# Mutating an antibody Fv against a Dictyoglomus peptidase M15A domain protein

The target is the peptidase M15A C-terminal domain-containing protein from Dictyoglomus.

Target sequence: MRRVNELKISPHFLLMDFQCRCCEQVKIHPDLLEKMEILWEKTKGGFVITSGYRCEKHNMEVGGVKNSRHTMGRACDITAKNLKEVYEIVKSLGFRYCKIDEGKRYIHMEV

Starting Fv: VH: EVQLVQSGAEVKKPGSSVKVSCKASGGTFSTSVISWVRQAPGQGLEWMGAIIPRYDLINYAQKFQGRVTITADESTSTAYMELSSLRSEDTAVYYCARSPRLHSPLDYWGQGTLVTVSS VL: NFMLTQPHSVSESPGKTVTISCTRSSGSSGLFNIQWYQQRPGSAPTTVIYEANKRPSGVPDRFSGSIDSSSNSASLTISGLKTEDEADYYCQSWGPEPLGVIFGGGTKLTVL

A model of the two together, with the target as the first chain:
Amino acid sequence: MRRVNELKISPHFLLMDFQCRCCEQVKIHPDLLEKMEILWEKTKGGFVITSGYRCEKHNMEVGGVKNSRHTMGRACDITAKNLKEVYEIVKSLGFRYCKIDEGKRYIHMEV
Amino acid sequence: EVQLVQSGAEVKKPGSSVKVSCKASGGTFSTSVISWVRQAPGQGLEWMGAIIPRYDLINYAQKFQGRVTITADESTSTAYMELSSLRSEDTAVYYCARSPRLHSPLDYWGQGTLVTVSS
Amino acid sequence: NFMLTQPHSVSESPGKTVTISCTRSSGSSGLFNIQWYQQRPGSAPTTVIYEANKRPSGVPDRFSGSIDSSSNSASLTISGLKTEDEADYYCQSWGPEPLGVIFGGGTKLTVL
Repeated sequence: MRRVNELKISPHFLLMDFQCRCCEQVKIHPDLLEKMEILWEKTKGGFVITSGYRCEKHNMEVGGVKNSRHTMGRACDITAKNLKEVYEIVKSLGFRYCKIDEGKRYIHMEV
Repeated sequence: EVQLVQSGAEVKKPGSSVKVSCKASGGTFSTSVISWVRQAPGQGLEWMGAIIPRYDLINYAQKFQGRVTITADESTSTAYMELSSLRSEDTAVYYCARSPRLHSPLDYWGQGTLVTVSS
Repeated sequence: NFMLTQPHSVSESPGKTVTISCTRSSGSSGLFNIQWYQQRPGSAPTTVIYEANKRPSGVPDRFSGSIDSSSNSASLTISGLKTEDEADYYCQSWGPEPLGVIFGGGTKLTVL
């Protein structure tokens, strides 16, 4: 039997790509999904999502801020081999906020 | 069905290197996470590192940073782990294991490759 | 990083029930994402529980998993013990870094 979150919700993403790391709960805002598809096209899939939706418990335990956009399905963290190059593209896509953390090897983006 | 078949046992001298292969069949290779896990005689499982072949995304356990190199060849569906500057403490069975996606269970394991390091 | 602590060994008689604990040293959010592996002598590990309490196809229903948030632990329970259950058992969770894996130290189960 297939898991519900294995549903393909766009050309390159399954619902589970955005699910909470600690449970099966998931939220994904359509504006975020649309921008993630554009990022996929421009990078030829050169990244992997490491954190999408976070439930309140998980968000608190990873040190997320109160009302983090991860808890709303409006934020996503990714990693990539060529992180700096991917980040230049992320900055061009009109996210509300984005940042790179080279030490922890991730990019955060929000809508 | 997914299978992971590893290269055969090796006997190595201290200071040398070993390269173990892991050929995948029967499933998706390129977007899977391929992990390398070793086990010294009578000891527990020790994660060494992993790769997602399509993205050439690689991470190594801190203990092995600088001595381990993990690579993959999508055209042959084969992952490789090379461990250099071998010591007697590196005598172990080396496994490859697969997750179909990031943070999914390791659902298939290779048969293991015994590497013996002795003078 | 955090550690996963297991008892070194447990033993119990055929037909009885045994529980193997896996205690996380800090944080509790990942308890729903604990895997359990069985390793028989001379063999590669195989998955007996994933995502805390789910069984892969082919694993007997006498294997079960649970979480105790108050003790920050996961548990593997094997009921109706059989001699073929004698093996090493490992819990596993995901590390904070991408692709990272954390194993417990392993538990030797003796059926006597």

Every structure and binding effect described here is predicted by computation, not measured.

## 1. H:Y55F, L:S29F and L:F32Y

The first design makes three mutations (H: and L: mark the antibody's heavy and light chains, target residues have no prefix, and each chain is numbered sequentially). In the parent, H:Tyr55 of CDR-H2 rests against Gly46. In CDR-L1, L:Ser29 sits against Cys22 and His58, hydrogen-bonding to His58 and, through its backbone, to Glu61, while L:Phe32 only grazes Cys22.

The combination is predicted to bind far worse and is dropped. H:Phe55 spreads over Gly46, Phe47 and Val48, and L:Tyr32 stays peripheral. L:Phe29 finds no stable contact, and neighbouring L:Ser28 loses its backbone bond to Glu61. The likeliest culprit is the bulky ring replacing a small polar side chain at L:29, although that mutation is not tested alone.

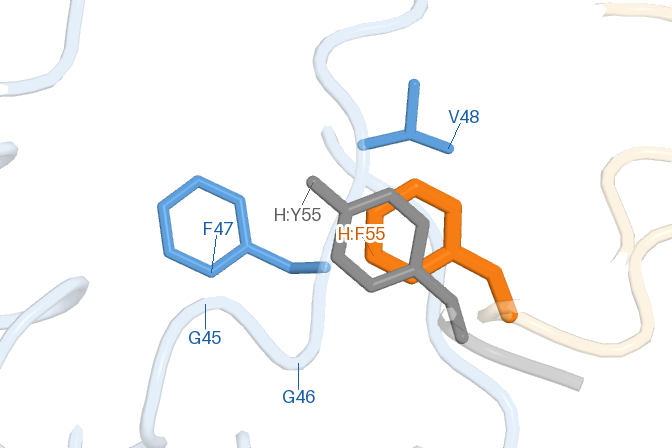
H:Y55F, with the old side chain in gray, the new one in orange and target residues Gly45 to Val48 in blue. Only one of the repeated predictions is pictured each time, with dashes for its possible hydrogen bonds; a bond that most other predictions lack is treated as absent in the text.

## 2. H:R101S

H:Arg101, in CDR-H3, lies against Met16 and forms a salt bridge with Asp17. Serine removes both its reach and its charge.

The mutation is predicted to be strongly deleterious, so the parent stands. The Fv can no longer be placed reliably on the target, which leaves no new contacts to read. Presumably the arginine's length, its charge or both help seat this loop.

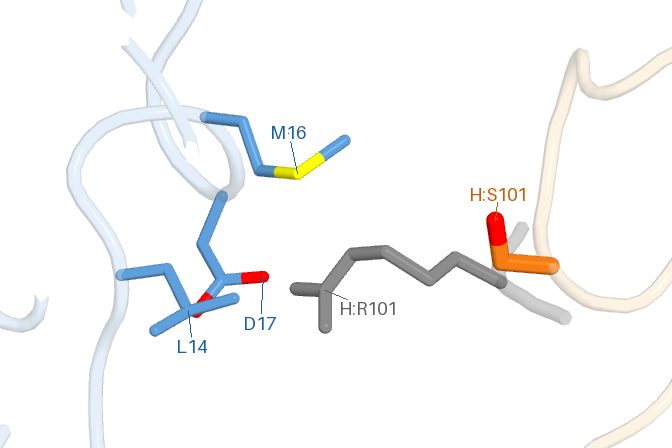
H:R101S beside target residues Leu14, Met16 and Asp17.

## 3. H:Y55F

Here the only change is removal of the hydroxyl from H:Tyr55, the ring that lies on Gly46.

This is predicted to be neutral and is not adopted. The phenylalanine again covers Gly46, Phe47 and Val48. The hydroxyl appears dispensable, which points to the light-chain mutations as the source of the loss in design 1.

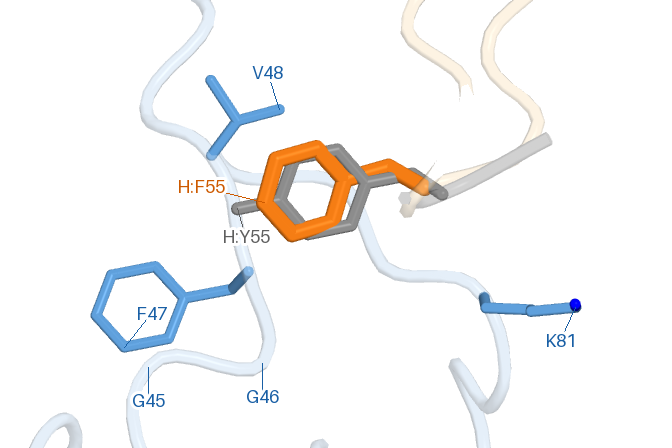
H:Y55F near Gly45 to Val48 and Lys81, with the parent laid onto the new pose.

## 4. H:R101L

Leucine replaces H:Arg101, offering a hydrophobic partner for Met16 but no charge for Asp17.

Binding is predicted to be severely impaired, and the arginine stays. As with serine, no dependable binding mode emerges. A medium-sized aliphatic side chain is apparently not enough, suggesting that the long reach or the guanidinium group matters.

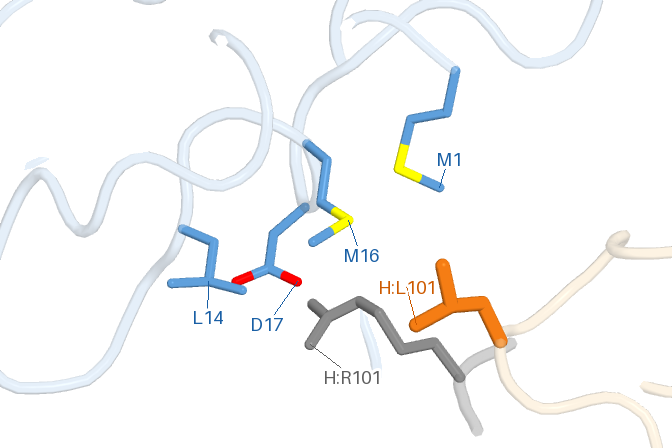
H:R101L with target residues Met1, Leu14, Met16 and Asp17.

## 5. L:W94Y

L:Trp94, in CDR-L3, makes only glancing contact with Arg21. Tyrosine is a smaller aromatic replacement.

The design is predicted to bind about as well as the parent, which is retained. L:Tyr94 has no persistent contact with the target, so the indole probably contributes little directly.

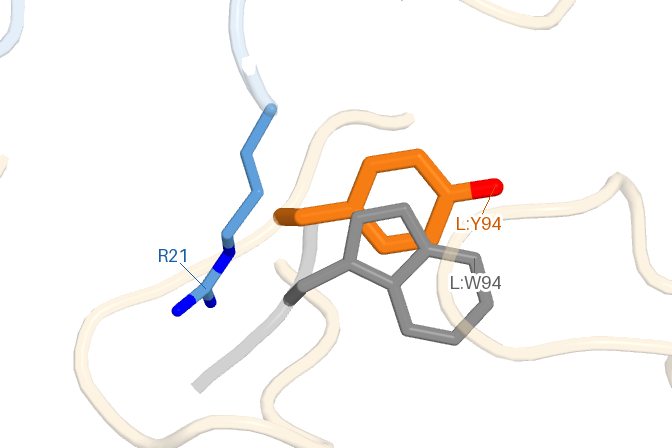
L:W94Y near target Arg21.

## 6. H:Y55N, H:R101E and H:H103R

Asparagine replaces the H:Tyr55 ring on Gly46, and glutamate reverses the charge of H:Arg101 beside Met16 and Asp17. H:His103, which leans on Arg21, becomes arginine.

Together these are expected to hurt badly, and none is kept. The modelled complex is too uncertain to assign contacts. In the parent's geometry, H:Glu101 would face Asp17 and H:Arg103 would face Arg21, so charge repulsion is a plausible cause, but the three effects cannot be separated.

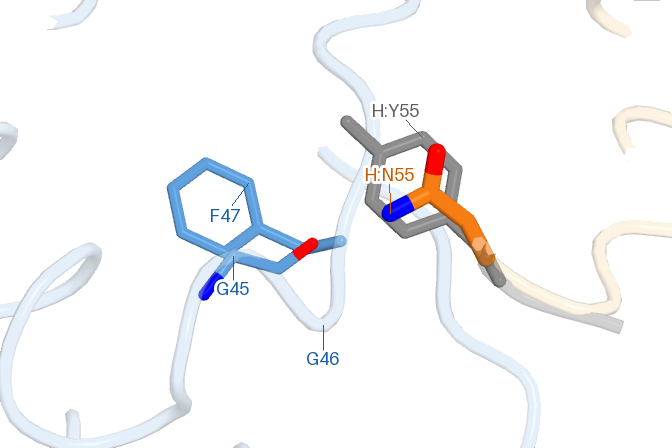
H:Y55N near Gly45, Gly46 and Phe47, with the variant laid onto the parent's pose.

## 7. H:H103Y and L:W94P

Both mutations lie near Arg21. H:His103, which presses against it, becomes tyrosine, and L:Trp94, which only brushes it, becomes proline.

The pair is predicted to improve binding, and this design becomes the parent. H:Tyr103 stays against Arg21 and adds a hydrogen bond to the backbone of Thr50, while L:Pro94 makes no lasting contact.

The Fv also shifts on the target. H:Arg54 gains a hydrogen bond to the Lys44 backbone and H:Glu74 a salt bridge to Lys81, though L:Glu51 comes near the like-charged Glu6. L:Ser28 and L:Ser29 lose their backbone bonds to Glu61, and L:Ser29 no longer packs against His58. Tyrosine's longer reach is an attractive explanation for the gain, but proline may contribute by reshaping CDR-L3.

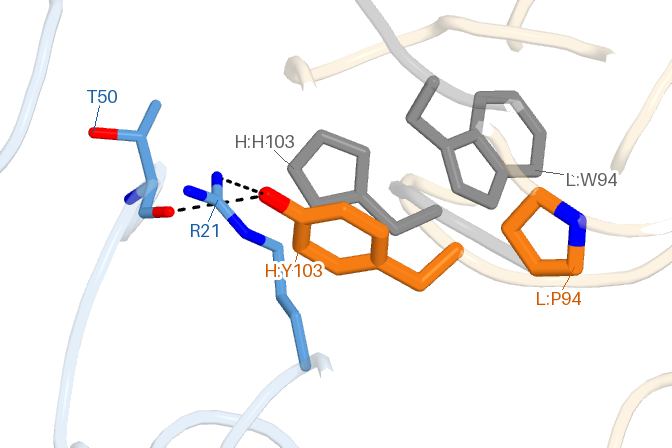
H:H103Y and L:W94P with target residues Arg21 and Thr50.

## 8. H:L57F

H:Leu57, in CDR-H2, lies across Thr50 and Thr79. Phenylalanine keeps the position hydrophobic but makes it larger and flatter.

This single mutation is predicted to be beneficial and is carried forward. H:Phe57 touches the same two threonines, so new partners do not explain the gain. The ring may simply cover them more fully than a branched side chain does.

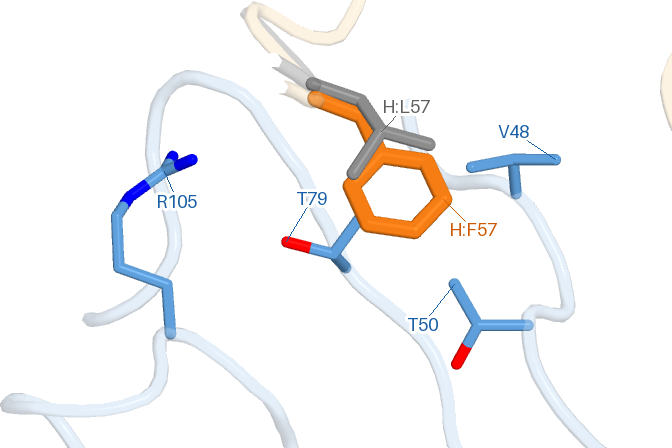
H:L57F among Val48, Thr50, Thr79 and Arg105.

## 9. H:Y55F, L:P96L and L:G100E

In the current parent, H:Tyr55 covers Gly46, Phe47 and Val48 and shares a backbone-to-backbone hydrogen bond with Lys81. In CDR-L3, L:Pro96 is at the edge of contact with Arg21 and His58, and the L:Gly100 backbone bonds to Arg21.

The triple mutant is predicted to bind better and takes over as the parent. H:Phe55 covers the same patch, with its backbone now bonded to Arg105. L:Leu96 lies against Glu61 and makes a backbone bond to Arg21, whereas L:Glu100 has no settled partner.

Elsewhere, H:Tyr103 gains a hydrogen bond to Arg21, H:Leu102 meets Thr50 and L:Ser29 returns to His58. The salt bridge from H:Glu74 to Lys81 is lost, as is a backbone bond from L:Glu97 to Arg21. Since H:Y55F alone looks neutral in design 3, the rearrangement around Arg21 is the likelier source of the gain, although that earlier comparison involves a different pose.

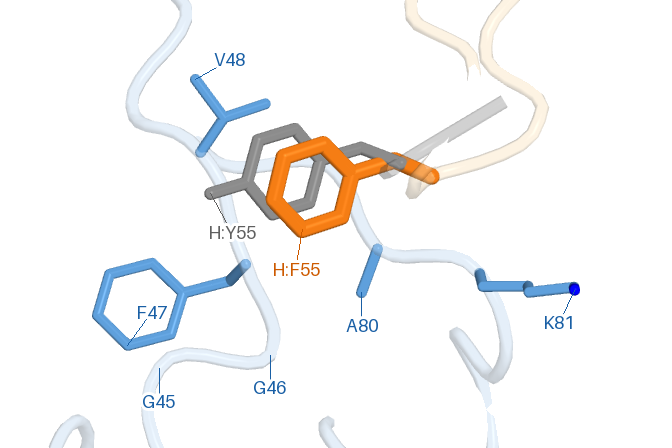
H:Y55F with Gly45 to Val48, Ala80 and Lys81.

## 10. L:E97D

L:Glu97 now only skims Arg21. Aspartate keeps its charge and shortens it by one methylene.

No real change in binding is predicted, and the parent is kept. L:Asp97 is just as marginal to Arg21, consistent with neither acid forming an important salt bridge.

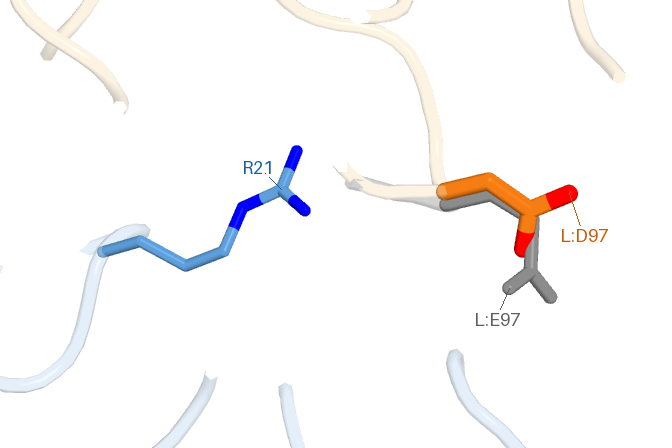
L:E97D near target Arg21.

## 11. L:G30A

This mutation adds a methyl group to L:Gly30, a CDR-L1 residue in faint contact with Cys22.

It is expected neither to help nor to hurt, so glycine remains. The alanine hardly engages Cys22 either, and L:Ser29 loses its packing against His58. The methyl seems to be tolerated without finding anything useful to fill.

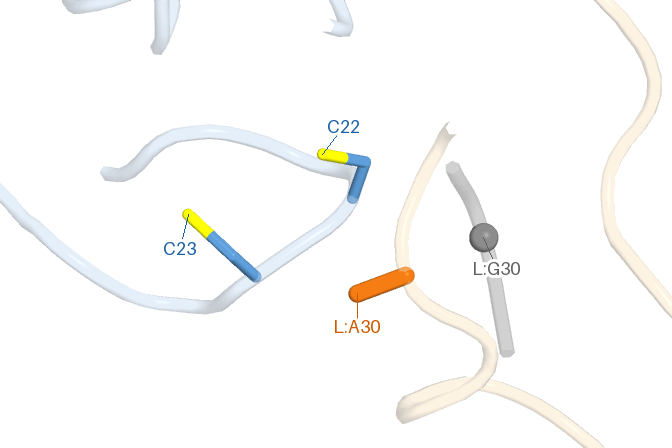
L:G30A beside Cys22 and Cys23, with the parent laid onto the new pose.

## 12. H:F57L and L:E97D

H:Phe57, which spans Thr50 and Thr79, reverts to leucine, and L:Glu97, on the fringe of Arg21, becomes aspartate.

This design is predicted to bind worse and is set aside. H:Leu57 reaches Thr79 but not Thr50, and H:Phe55 loses its backbone bond to Arg105. L:Asp97 remains marginal. At Arg3, L:Glu51 gains a salt bridge while L:Lys54 brings a like charge close. With L:E97D predicted to be neutral alone, the missing ring at H:57 probably explains the loss, mirroring design 8.

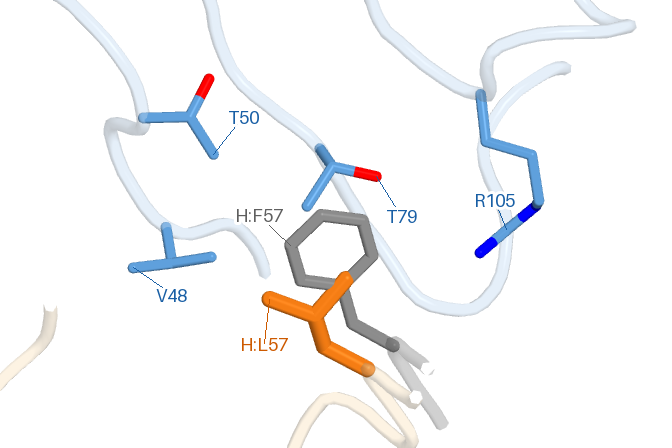
H:F57L among Val48, Thr50, Thr79 and Arg105.

## 13. H:F57L and L:L96Y

The same reversion over Thr50 and Thr79 is paired with tyrosine in place of L:Leu96, which contacts Glu61 and bonds to Arg21 through its backbone.

The mutations are predicted to impair binding, leaving the parent unchanged. L:Tyr96 keeps both contacts and extends to Val62, but H:Leu57 again misses Thr50. The backbones of H:Phe55 and H:Asp56 both release Arg105, with H:Phe55 bonding to the Lys81 backbone instead. The reversion could account for the result, so the tyrosine's own effect remains unknown.

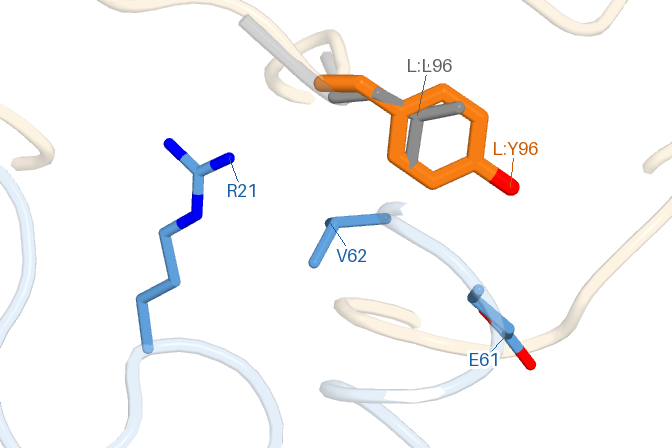
L:L96Y with target residues Arg21, Glu61 and Val62.

## 14. H:I52W and L:K54L

H:Ile52, in CDR-H2, scarcely reaches Val48 and becomes tryptophan. L:Lys54, in CDR-L2, hydrogen-bonds to the backbone of Met1 and becomes leucine.

The pair is expected to hurt and is discarded. H:Trp52 does settle against Val48, and L:Leu54 against Met1, but the lysine's hydrogen bond is gone. H:Phe55 also loses its bond to Arg105, and L:Pro98 comes away from Thr50. The indole may displace its neighbours, or the lost polar contact may outweigh the added packing.

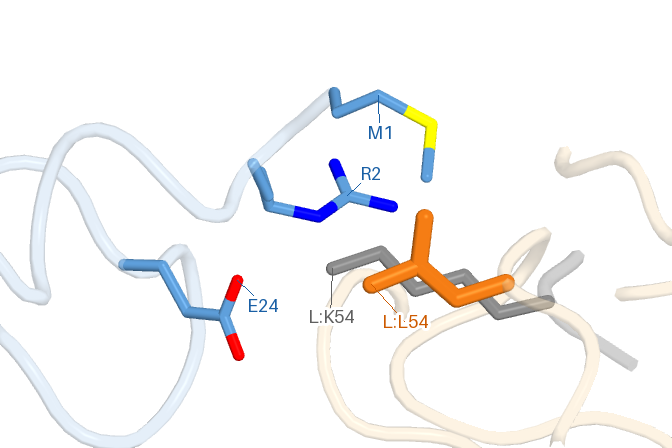
L:K54L near Met1, Arg2 and Glu24.

## The best design and what the target favors

Design 9 is the best overall and is predicted to bind far better than the starting Fv, with a confidently modelled interface. It carries H:Y55F, H:L57F, H:H103Y, L:W94P, L:P96L and L:G100E.

Final Fv: VH: EVQLVQSGAEVKKPGSSVKVSCKASGGTFSTSVISWVRQAPGQGLEWMGAIIPRFDFINYAQKFQGRVTITADESTSTAYMELSSLRSEDTAVYYCARSPRLYSPLDYWGQGTLVTVSS VL: NFMLTQPHSVSESPGKTVTISCTRSSGSSGLFNIQWYQQRPGSAPTTVIYEANKRPSGVPDRFSGSIDSSSNSASLTISGLKTEDEADYYCQSPGLEPLEVIFGGGTKLTVL

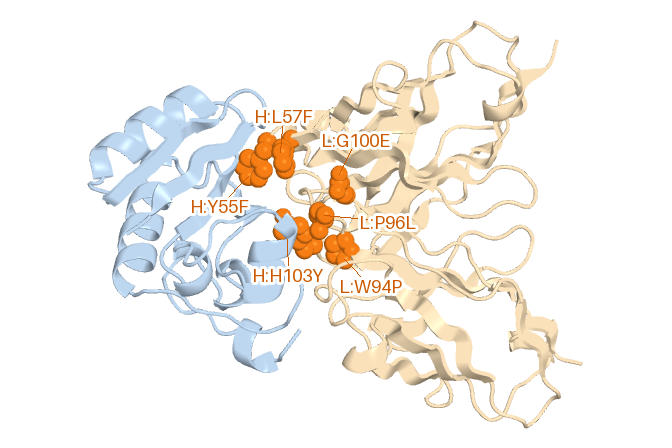
The final complex, with the target in pale blue, the Fv in pale orange and the side chains that differ from the start as orange spheres.

In CDR-H2, the predictions favor aromatic rings against the target's strands and adjoining loop. The clearest case is phenylalanine over leucine at H:57, covering Thr50 and Thr79. At H:55, either phenylalanine or tyrosine suits the stretch from Gly46 to Val48. The backbone bond from H:Phe55 to Arg105 may be worth preserving, since it disappears in all three late designs predicted to bind worse.

In CDR-H3, they favor arginine at H:101. It still lies on Met16 in the final model, though its Asp17 salt bridge is no longer evident, so charge pairing may not be its whole role. Around Arg21, the preferred arrangement is tyrosine at H:103, bonded to both Arg21 and the Thr50 backbone, and leucine at L:96, with a backbone bond to Arg21 and packing against Glu61. Both arrive with other mutations, so the support is for those combinations.

On the light chain, the predictions lean toward a small polar residue at L:29, by His58 and Glu61, and tolerate the conservative changes tried at L:30, L:94 and L:97. They argue against shortening or neutralizing H:Arg101 and against removing the H:57 ring. More tentatively, they disfavor like charges facing Asp17 or Arg21, and hydrophobic bulk gained at the cost of existing hydrogen bonds.